User: What surface does this nanobody cover on its target, an HTH iclR-type domain-containing protein from unclassified Candidatus Micrarchaeota?

Target: MRCRHLFTTDELYSALQDPEHLRVLLYLREKNPRVPLNELAQLLNKNADETFQITAHLTEKGFIEPVNRGFNLNPRARNALNALLQ

Starting nanobody: QVQLVETGGGLVQAGGSLRLSCAASGNISGINTMGWYRQAPGKQRELVAAIFSNGATLYADSVQGRFTISRDNAKNAVYLQMNSLTPEDTAVYFCNAMRFPSGGSWSTRNYWGQGTQVTVSS

Backbone model:
Amino acid sequence: MRCRHLFTTDELYSALQDPEHLRVLLYLREKNPRVPLNELAQLLNKNADETFQITAHLTEKGFIEPVNRGFNLNPRARNALNALLQ
Amino acid sequence: QVQLVETGGGLVQAGGSLRLSCAASGNISGINTMGWYRQAPGKQRELVAAIFSNGATLYADSVQGRFTISRDNAKNAVYLQMNSLTPEDTAVYFCNAMRFPSGGSWSTRNYWGQGTQVTVSS
Repeated sequence: MRCRHLFTTDELYSALQDPEHLRVLLYLREKNPRVPLNELAQLLNKNADETFQITAHLTEKGFIEPVNRGFNLNPRARNALNALLQ
Repeated sequence: QVQLVETGGGLVQAGGSLRLSCAASGNISGINTMGWYRQAPGKQRELVAAIFSNGATLYADSVQGRFTISRDNAKNAVYLQMNSLTPEDTAVYFCNAMRFPSGGSWSTRNYWGQGTQVTVSS
């Protein structure tokens, strides 16, 4: 079963308050497309397992999308970040 | 509580195939991401494959093109088809499930199976 996940306003606010989630989102905003997991692990100074848990959470909440060995920022998340950071 | 039971491990010759199964039971409401990890003797546990609730998949570089993860939501099961096996694939394979609460919470619950041994002889 496939469905599109939309983050809520509360989920967006929570992601912006969490330094690790925010760092991933801002990095993906800069480094699109296909940022691999090991690059995010280096960014966060974490092992692959810890990094995967963070990225899986962001994926399931609809902020990022897994694509061929990497991650992209979801377009709606990009638009929301662009609006907030203007 | 979520219980995960792996089956399908065993001994196989190099070049062969195995299919691992993982059945989830218990309070499975809210399980989002499922996956397979493996741990060889003397090594750290590593992610092999994951499948997200939207059906997207992610694979370790070492198994890309040889392994396929799939999910049967009606049976609350996840599978790992392993083809073109080599001795380097020898490990205990663990099923993993992650629960992410709705709303603004970022707490994550991880559930692990007991593991199933896969041994690939040359």

Reply: Mainly the target's helix from Asp49 to Lys61, plus neighbours including Ser14, His21, Pro66 and Phe71. Numbering is sequential along each chain, without an antibody scheme. All complexes here are modelled, and the binding outcomes drawn from them are predictions, not measurements.

User: Each trial mutates the running best binder, initially this one. Could arginine 99 to leucine give a tighter hold?

Reply: Yes, a tighter predicted hold, making this the running best. Neither residue at this CDR3 position steadily touches the target, and hydrogen bonds to the target's Glu60 and Asp49 disappear elsewhere, so contacts don't explain the gain.

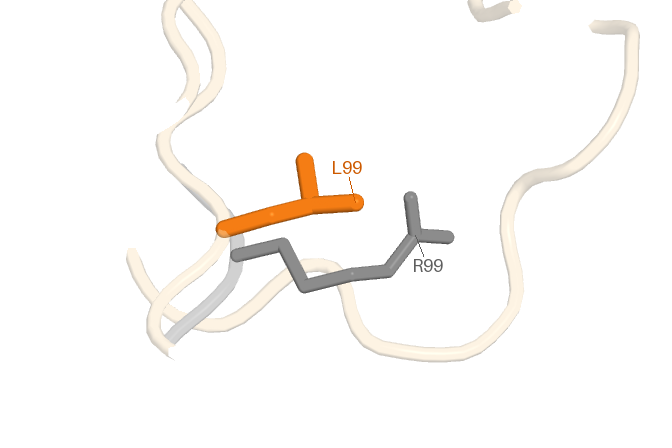
Arginine 99 to leucine, old side chain gray and new orange, with no target residue (otherwise blue) near enough to draw. In every panel, a dashed line is a polar contact in that particular model; some don't hold up in repeat predictions, and the text doesn't count them.

User: Characterise the outcome of serine 107 to threonine.

Reply: Essentially unchanged predicted binding, so serine stays. Both small CDR3 side chains only graze the target's His57.

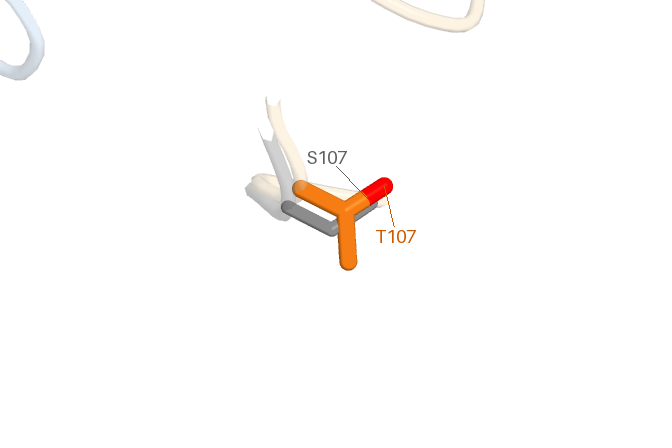
Serine 107 to threonine, with no target residue close enough to show.

User: Does asparagine 32 to glutamate improve binding?

Reply: No, predicted binding worsens. In CDR1, asparagine rests against the target's Glu60, whereas glutamate forms salt bridges with its Arg2 and Arg4. The binder's Thr33 and Ser53 each lose a hydrogen bond to Glu60, which may outweigh the new pairings.

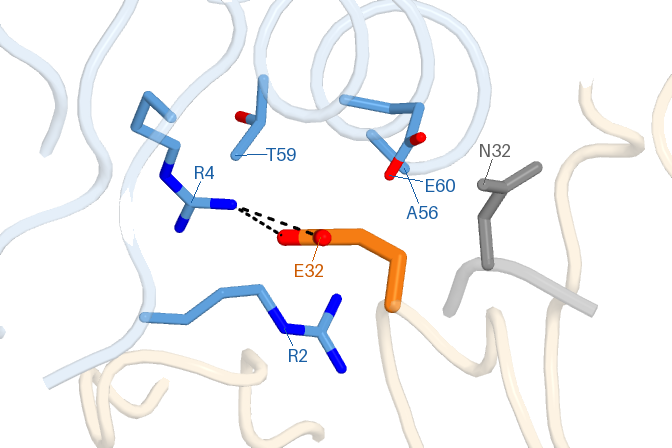
Asparagine 32 to glutamate, with the target's Arg2, Arg4 and Glu60.

User: Any benefit from combining leucine 58 to methionine, phenylalanine 100 to methionine and asparagine 110 to tyrosine?

Reply: None; they are a large predicted liability. In CDR2, position 58 keeps the target's Phe71 but loses its Phe52. In CDR3, position 100 trades the target's Ala56 for Lys61, and position 110 replaces a hydrogen bond to Gln53 with packing. No single mutation can be blamed.

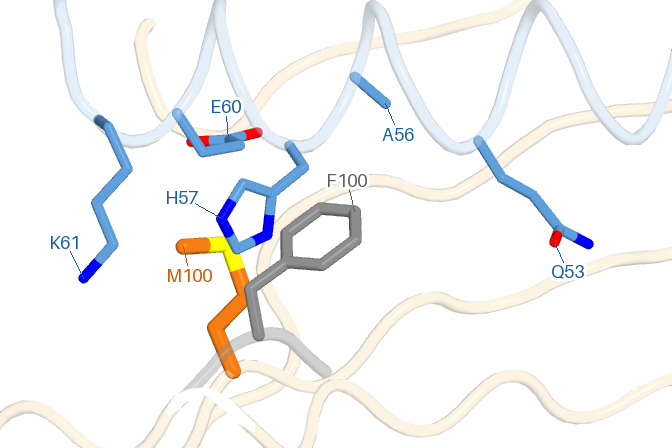
Phenylalanine 100 to methionine, with the target's Ala56, His57, Glu60 and Lys61.

User: Might phenylalanine 100 to leucine alone be expected to bind more poorly?

Reply: Yes, far poorer binding is expected. Phenylalanine lies against the target's Ala56, His57 and Glu60. The leucine variant has no reliable modelled placement, so its contacts are unknown.

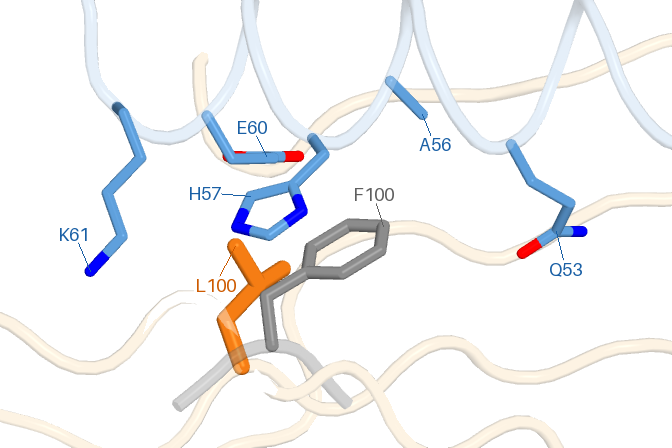
Phenylalanine 100 to leucine, with the target's Ala56, His57 and Glu60.

User: Does phenylalanine 100 to valine weaken or strengthen the association?

Reply: It weakens it in the prediction. Valine reaches the target's His57, Glu60 and Lys61 but not Ala56, and the binder's Trp106 loses the target's Phe63. A short, branched side chain probably covers this helix less well than a flat ring.

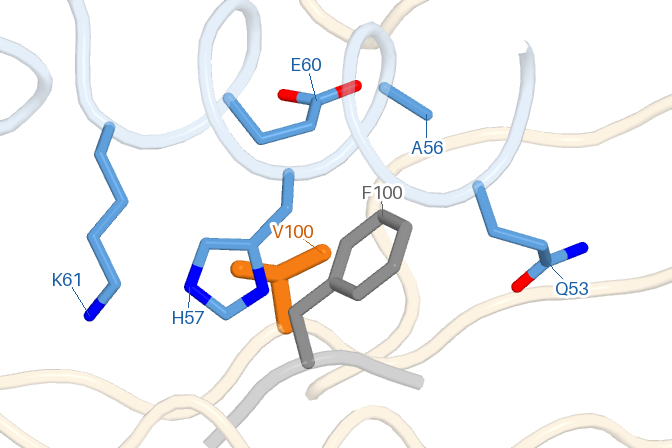
Valine replacing phenylalanine 100, near the target's Ala56, His57, Glu60 and Lys61.

User: Could asparagine 32 to leucine, phenylalanine 100 to methionine and glycine 104 to alanine tighten the hold?

Reply: No, the predicted hold is far looser. The originals touch the target's Glu60, the helix around His57, and Ser14, the last through glycine's backbone. The variant settles into no trustworthy arrangement, leaving the cause open.

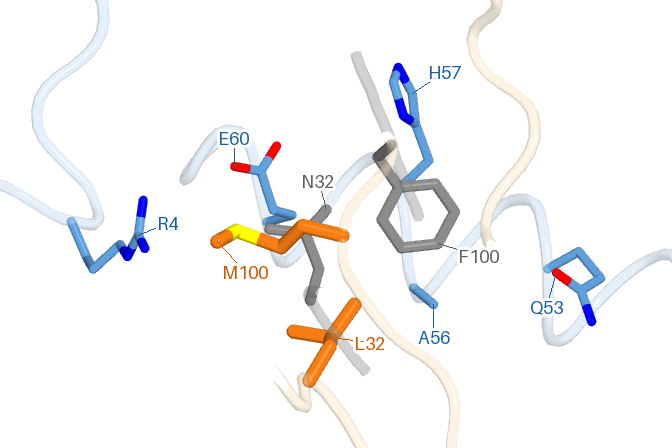
Phenylalanine 100 to methionine and asparagine 32 to leucine, with the target's Arg4, His57 and Glu60.

User: What is the outcome of the binder's phenylalanine 52 to arginine?

Reply: Severely impaired predicted binding, with no dependable placement. This CDR2 ring sits among the target's Phe52, Ala56, Thr59, Glu60 and Pro66, a largely nonpolar patch that probably suits a flexible, charged side chain poorly.

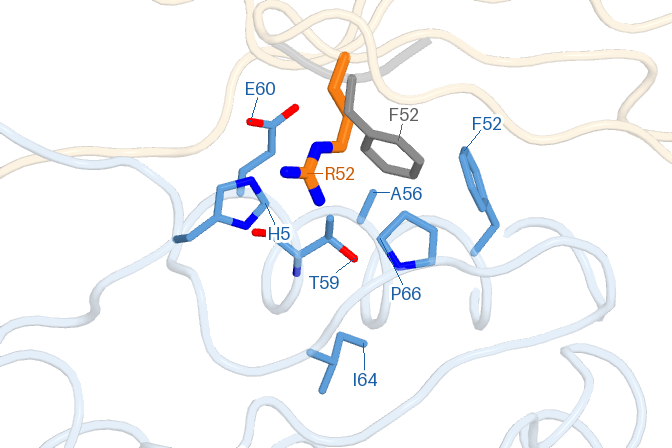
Phenylalanine 52 to arginine, laid onto the earlier design's pose, with the target's Phe52, Ala56, Thr59, Glu60 and Pro66.

User: Do alanine 56 to valine, methionine 98 to tryptophan and threonine 108 to tyrosine improve binding?

Reply: No, predicted binding is much worse. CDR2's alanine touches the target's Pro66; in CDR3, methionine meets its Phe52 and Gln53, while threonine brushes Gln53 and His57. All three grow, so crowding is plausible, but the modelled complex is too uncertain to tell.

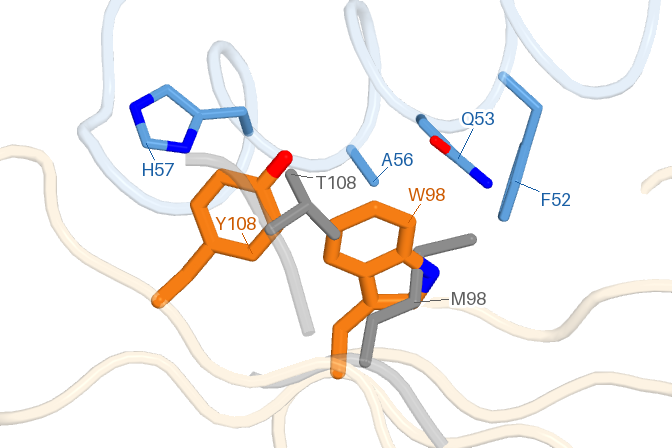
Methionine 98 to tryptophan and threonine 108 to tyrosine, with the target's Phe52, Gln53 and His57.

User: Any benefit from phenylalanine 100 to histidine?

Reply: None; it's a predicted liability. Histidine keeps the same target partners, Ala56, His57 and Glu60, but is smaller and more polar. Alongside leucine and valine, this suggests the site favors a broad, nonpolar ring.

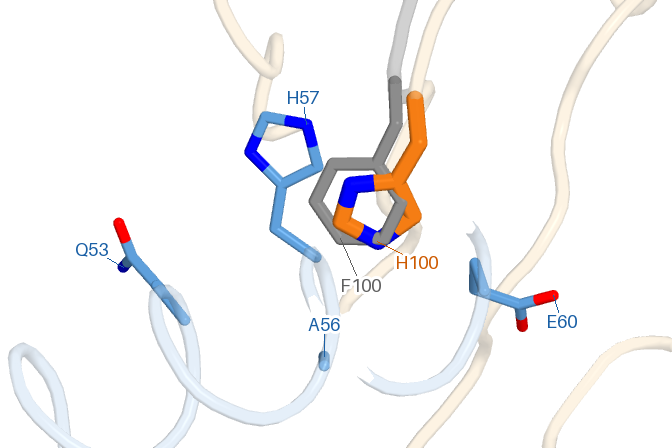
Phenylalanine 100 to histidine, beside the target's Ala56, His57 and Glu60.

User: Might arginine 109 to tyrosine bind more poorly?

Reply: No, it should bind better in the model, and becomes the running best. Neither side chain makes lasting target contact, so the reason is unclear. As at position 99, an indirect effect on CDR3's shape or charge is conceivable.

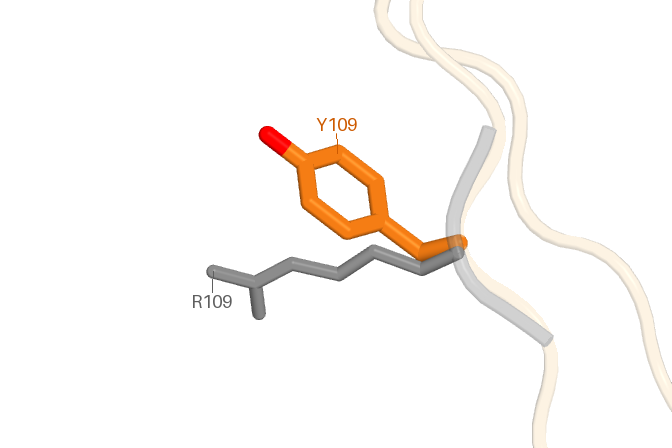
Arginine 109 to tyrosine, with no target residue within drawing range.

User: Does serine 53 to lysine weaken or strengthen the association?

Reply: The predicted association weakens. This CDR2 serine hydrogen-bonds to the target's Glu60 through both backbone and side chain. Lysine loses those bonds and approaches the target's Arg4, where like charges probably repel.

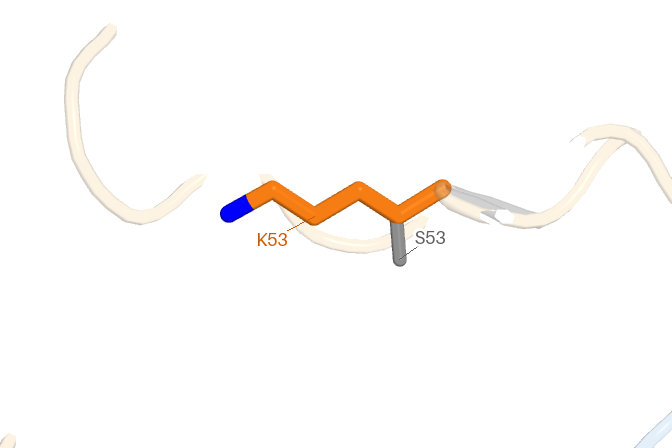
Serine 53 to lysine, the old binder laid onto the new pose, with no target residue near enough to draw.

User: Could asparagine 32 to aspartate, alanine 56 to serine and proline 101 to glutamate give a tighter hold?

Reply: No, a much looser one is predicted. Aspartate puts negative charge beside the target's Glu60, while serine keeps Pro66. In CDR3, glutamate gains a backbone hydrogen bond to the target's Lys61, but the binder's Gly103 and Ser105 lose theirs. Repulsion and loop disturbance could both contribute.

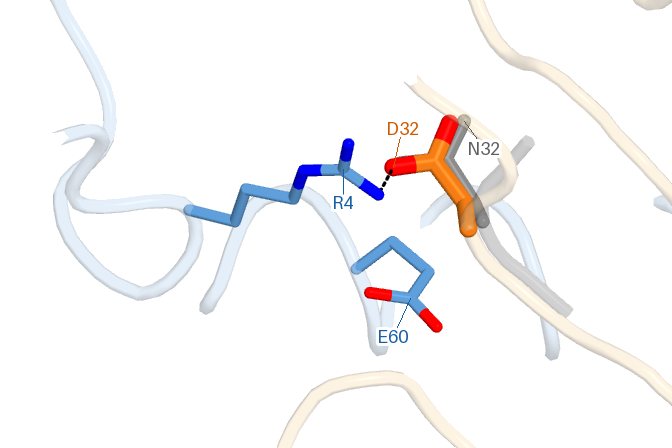
Asparagine 32 to aspartate, with the target's Arg4 and Glu60.

User: Characterise methionine 34 to leucine, alanine 56 to arginine and proline 101 to serine together.

Reply: Greatly impaired predicted binding. Position 34 in CDR1 has no consistent target contact either way. Arginine keeps the target's Pro66 and pairs with Glu65, but nears its positive Arg4. Serine, like proline, skims the target's Lys61. Their effects can't be separated.

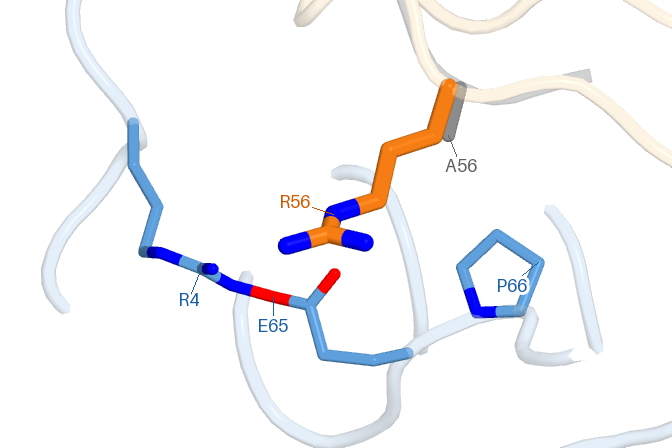
Alanine 56 to arginine, with the target's Arg4, Glu65 and Pro66.

User: Does leucine 58 to asparagine improve binding?

Reply: No, predicted binding falls sharply. Leucine packs against the target's Phe52 and Phe71; asparagine instead touches Arg69 and hydrogen-bonds to the backbone of Val67 and Gly70. Those polar contacts apparently cannot replace nonpolar cover for the two rings.

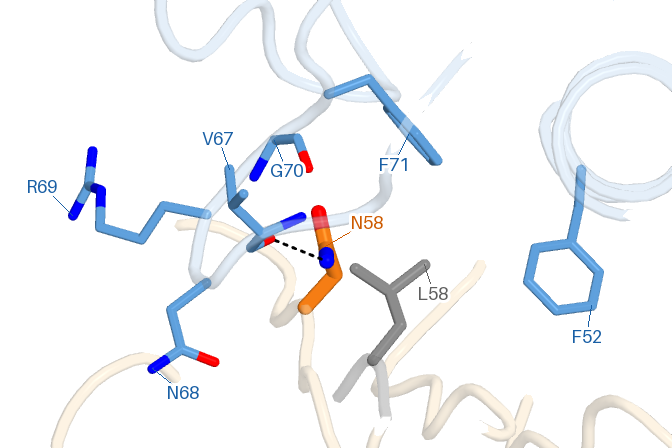
Leucine 58 to asparagine, with the target's Phe52, Val67, Arg69, Gly70 and Phe71.

User: Any benefit from proline 101 to arginine?

Reply: None; it carries a large predicted cost. Proline only brushes the target's His57 and Lys61, and arginine has no stable contact. Yet the binder's Ser105 loses its hydrogen bond to Lys61 and Trp106 loses the target's Asp18, suggesting that proline's rigidity shapes the loop.

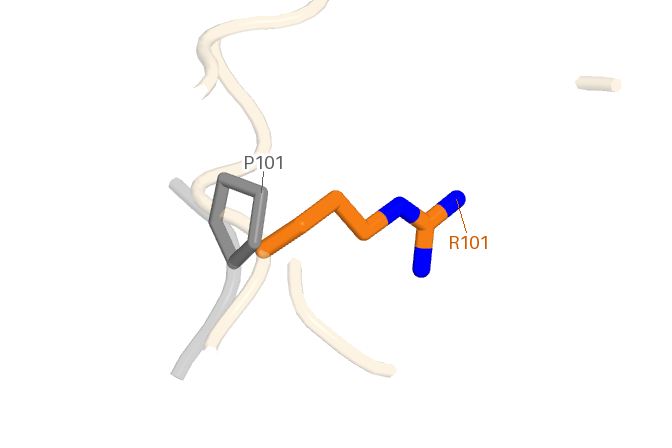
Proline 101 to arginine, with no target residue close enough to appear.

User: Might alanine 56 to lysine, leucine 58 to tyrosine and serine 107 to aspartate bind more poorly?

Reply: No, better binding is expected, and all three join the running best. Lysine keeps the target's Pro66 and adds a salt bridge to Glu65, without the approach to Arg4 seen with arginine. Tyrosine keeps the target's Phe52 and Phe71 and reaches Leu37. Aspartate still only grazes His57. The credit belongs to the combination.

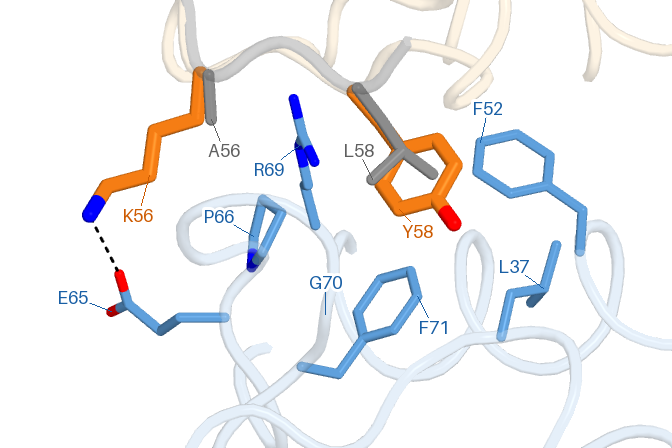
Leucine 58 to tyrosine and alanine 56 to lysine, with the target's Leu37, Phe52, Glu65, Pro66 and Phe71.

User: Which design is best overall?

Reply: That one, carrying Lys56, Tyr58, Leu99, Asp107 and Tyr109. Its modelled interface is confident, and it is predicted to bind far better than the start.

Final nanobody: QVQLVETGGGLVQAGGSLRLSCAASGNISGINTMGWYRQAPGKQRELVAAIFSNGKTYYADSVQGRFTISRDNAKNAVYLQMNSLTPEDTAVYFCNAMLFPSGGSWDTYNYWGQGTQVTVSS

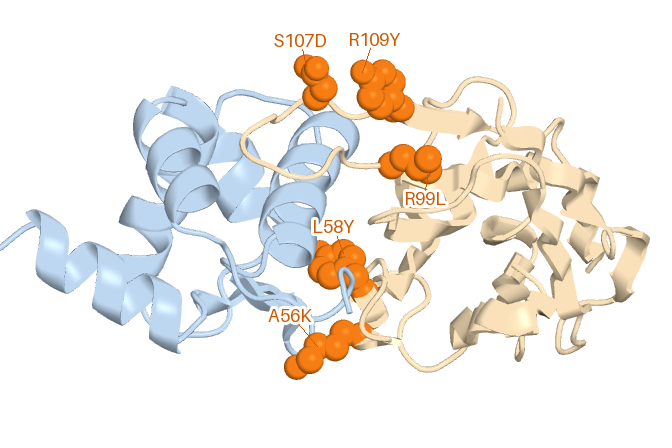
The final complex, target pale blue and binder pale orange, with side chains that differ from the start as orange spheres.

User: What does this target want from a binder?

Reply: The predictions favor phenylalanine at binder positions 52 and 100, against the target's main helix, and a large, mostly nonpolar side chain at 58 over its Phe52 and Phe71. They favor the binder's small, polar Thr33 and Ser53 bonding to the target's Glu60, and proline at 101 in a loop whose backbone grips the target's Lys61. The binder's Trp106, never varied, lies among the target's Ser14, His21, His57 and Phe63.

Leucine at 99 and tyrosine at 109 help the predictions without steady contact, while lysine at 56, facing the target's Glu65, is supported only in combination. The predictions argue against acidic residues at 32, positive ones at 52, 53 or 101, smaller side chains at 100, and trading nonpolar packing at 58 for hydrogen bonds.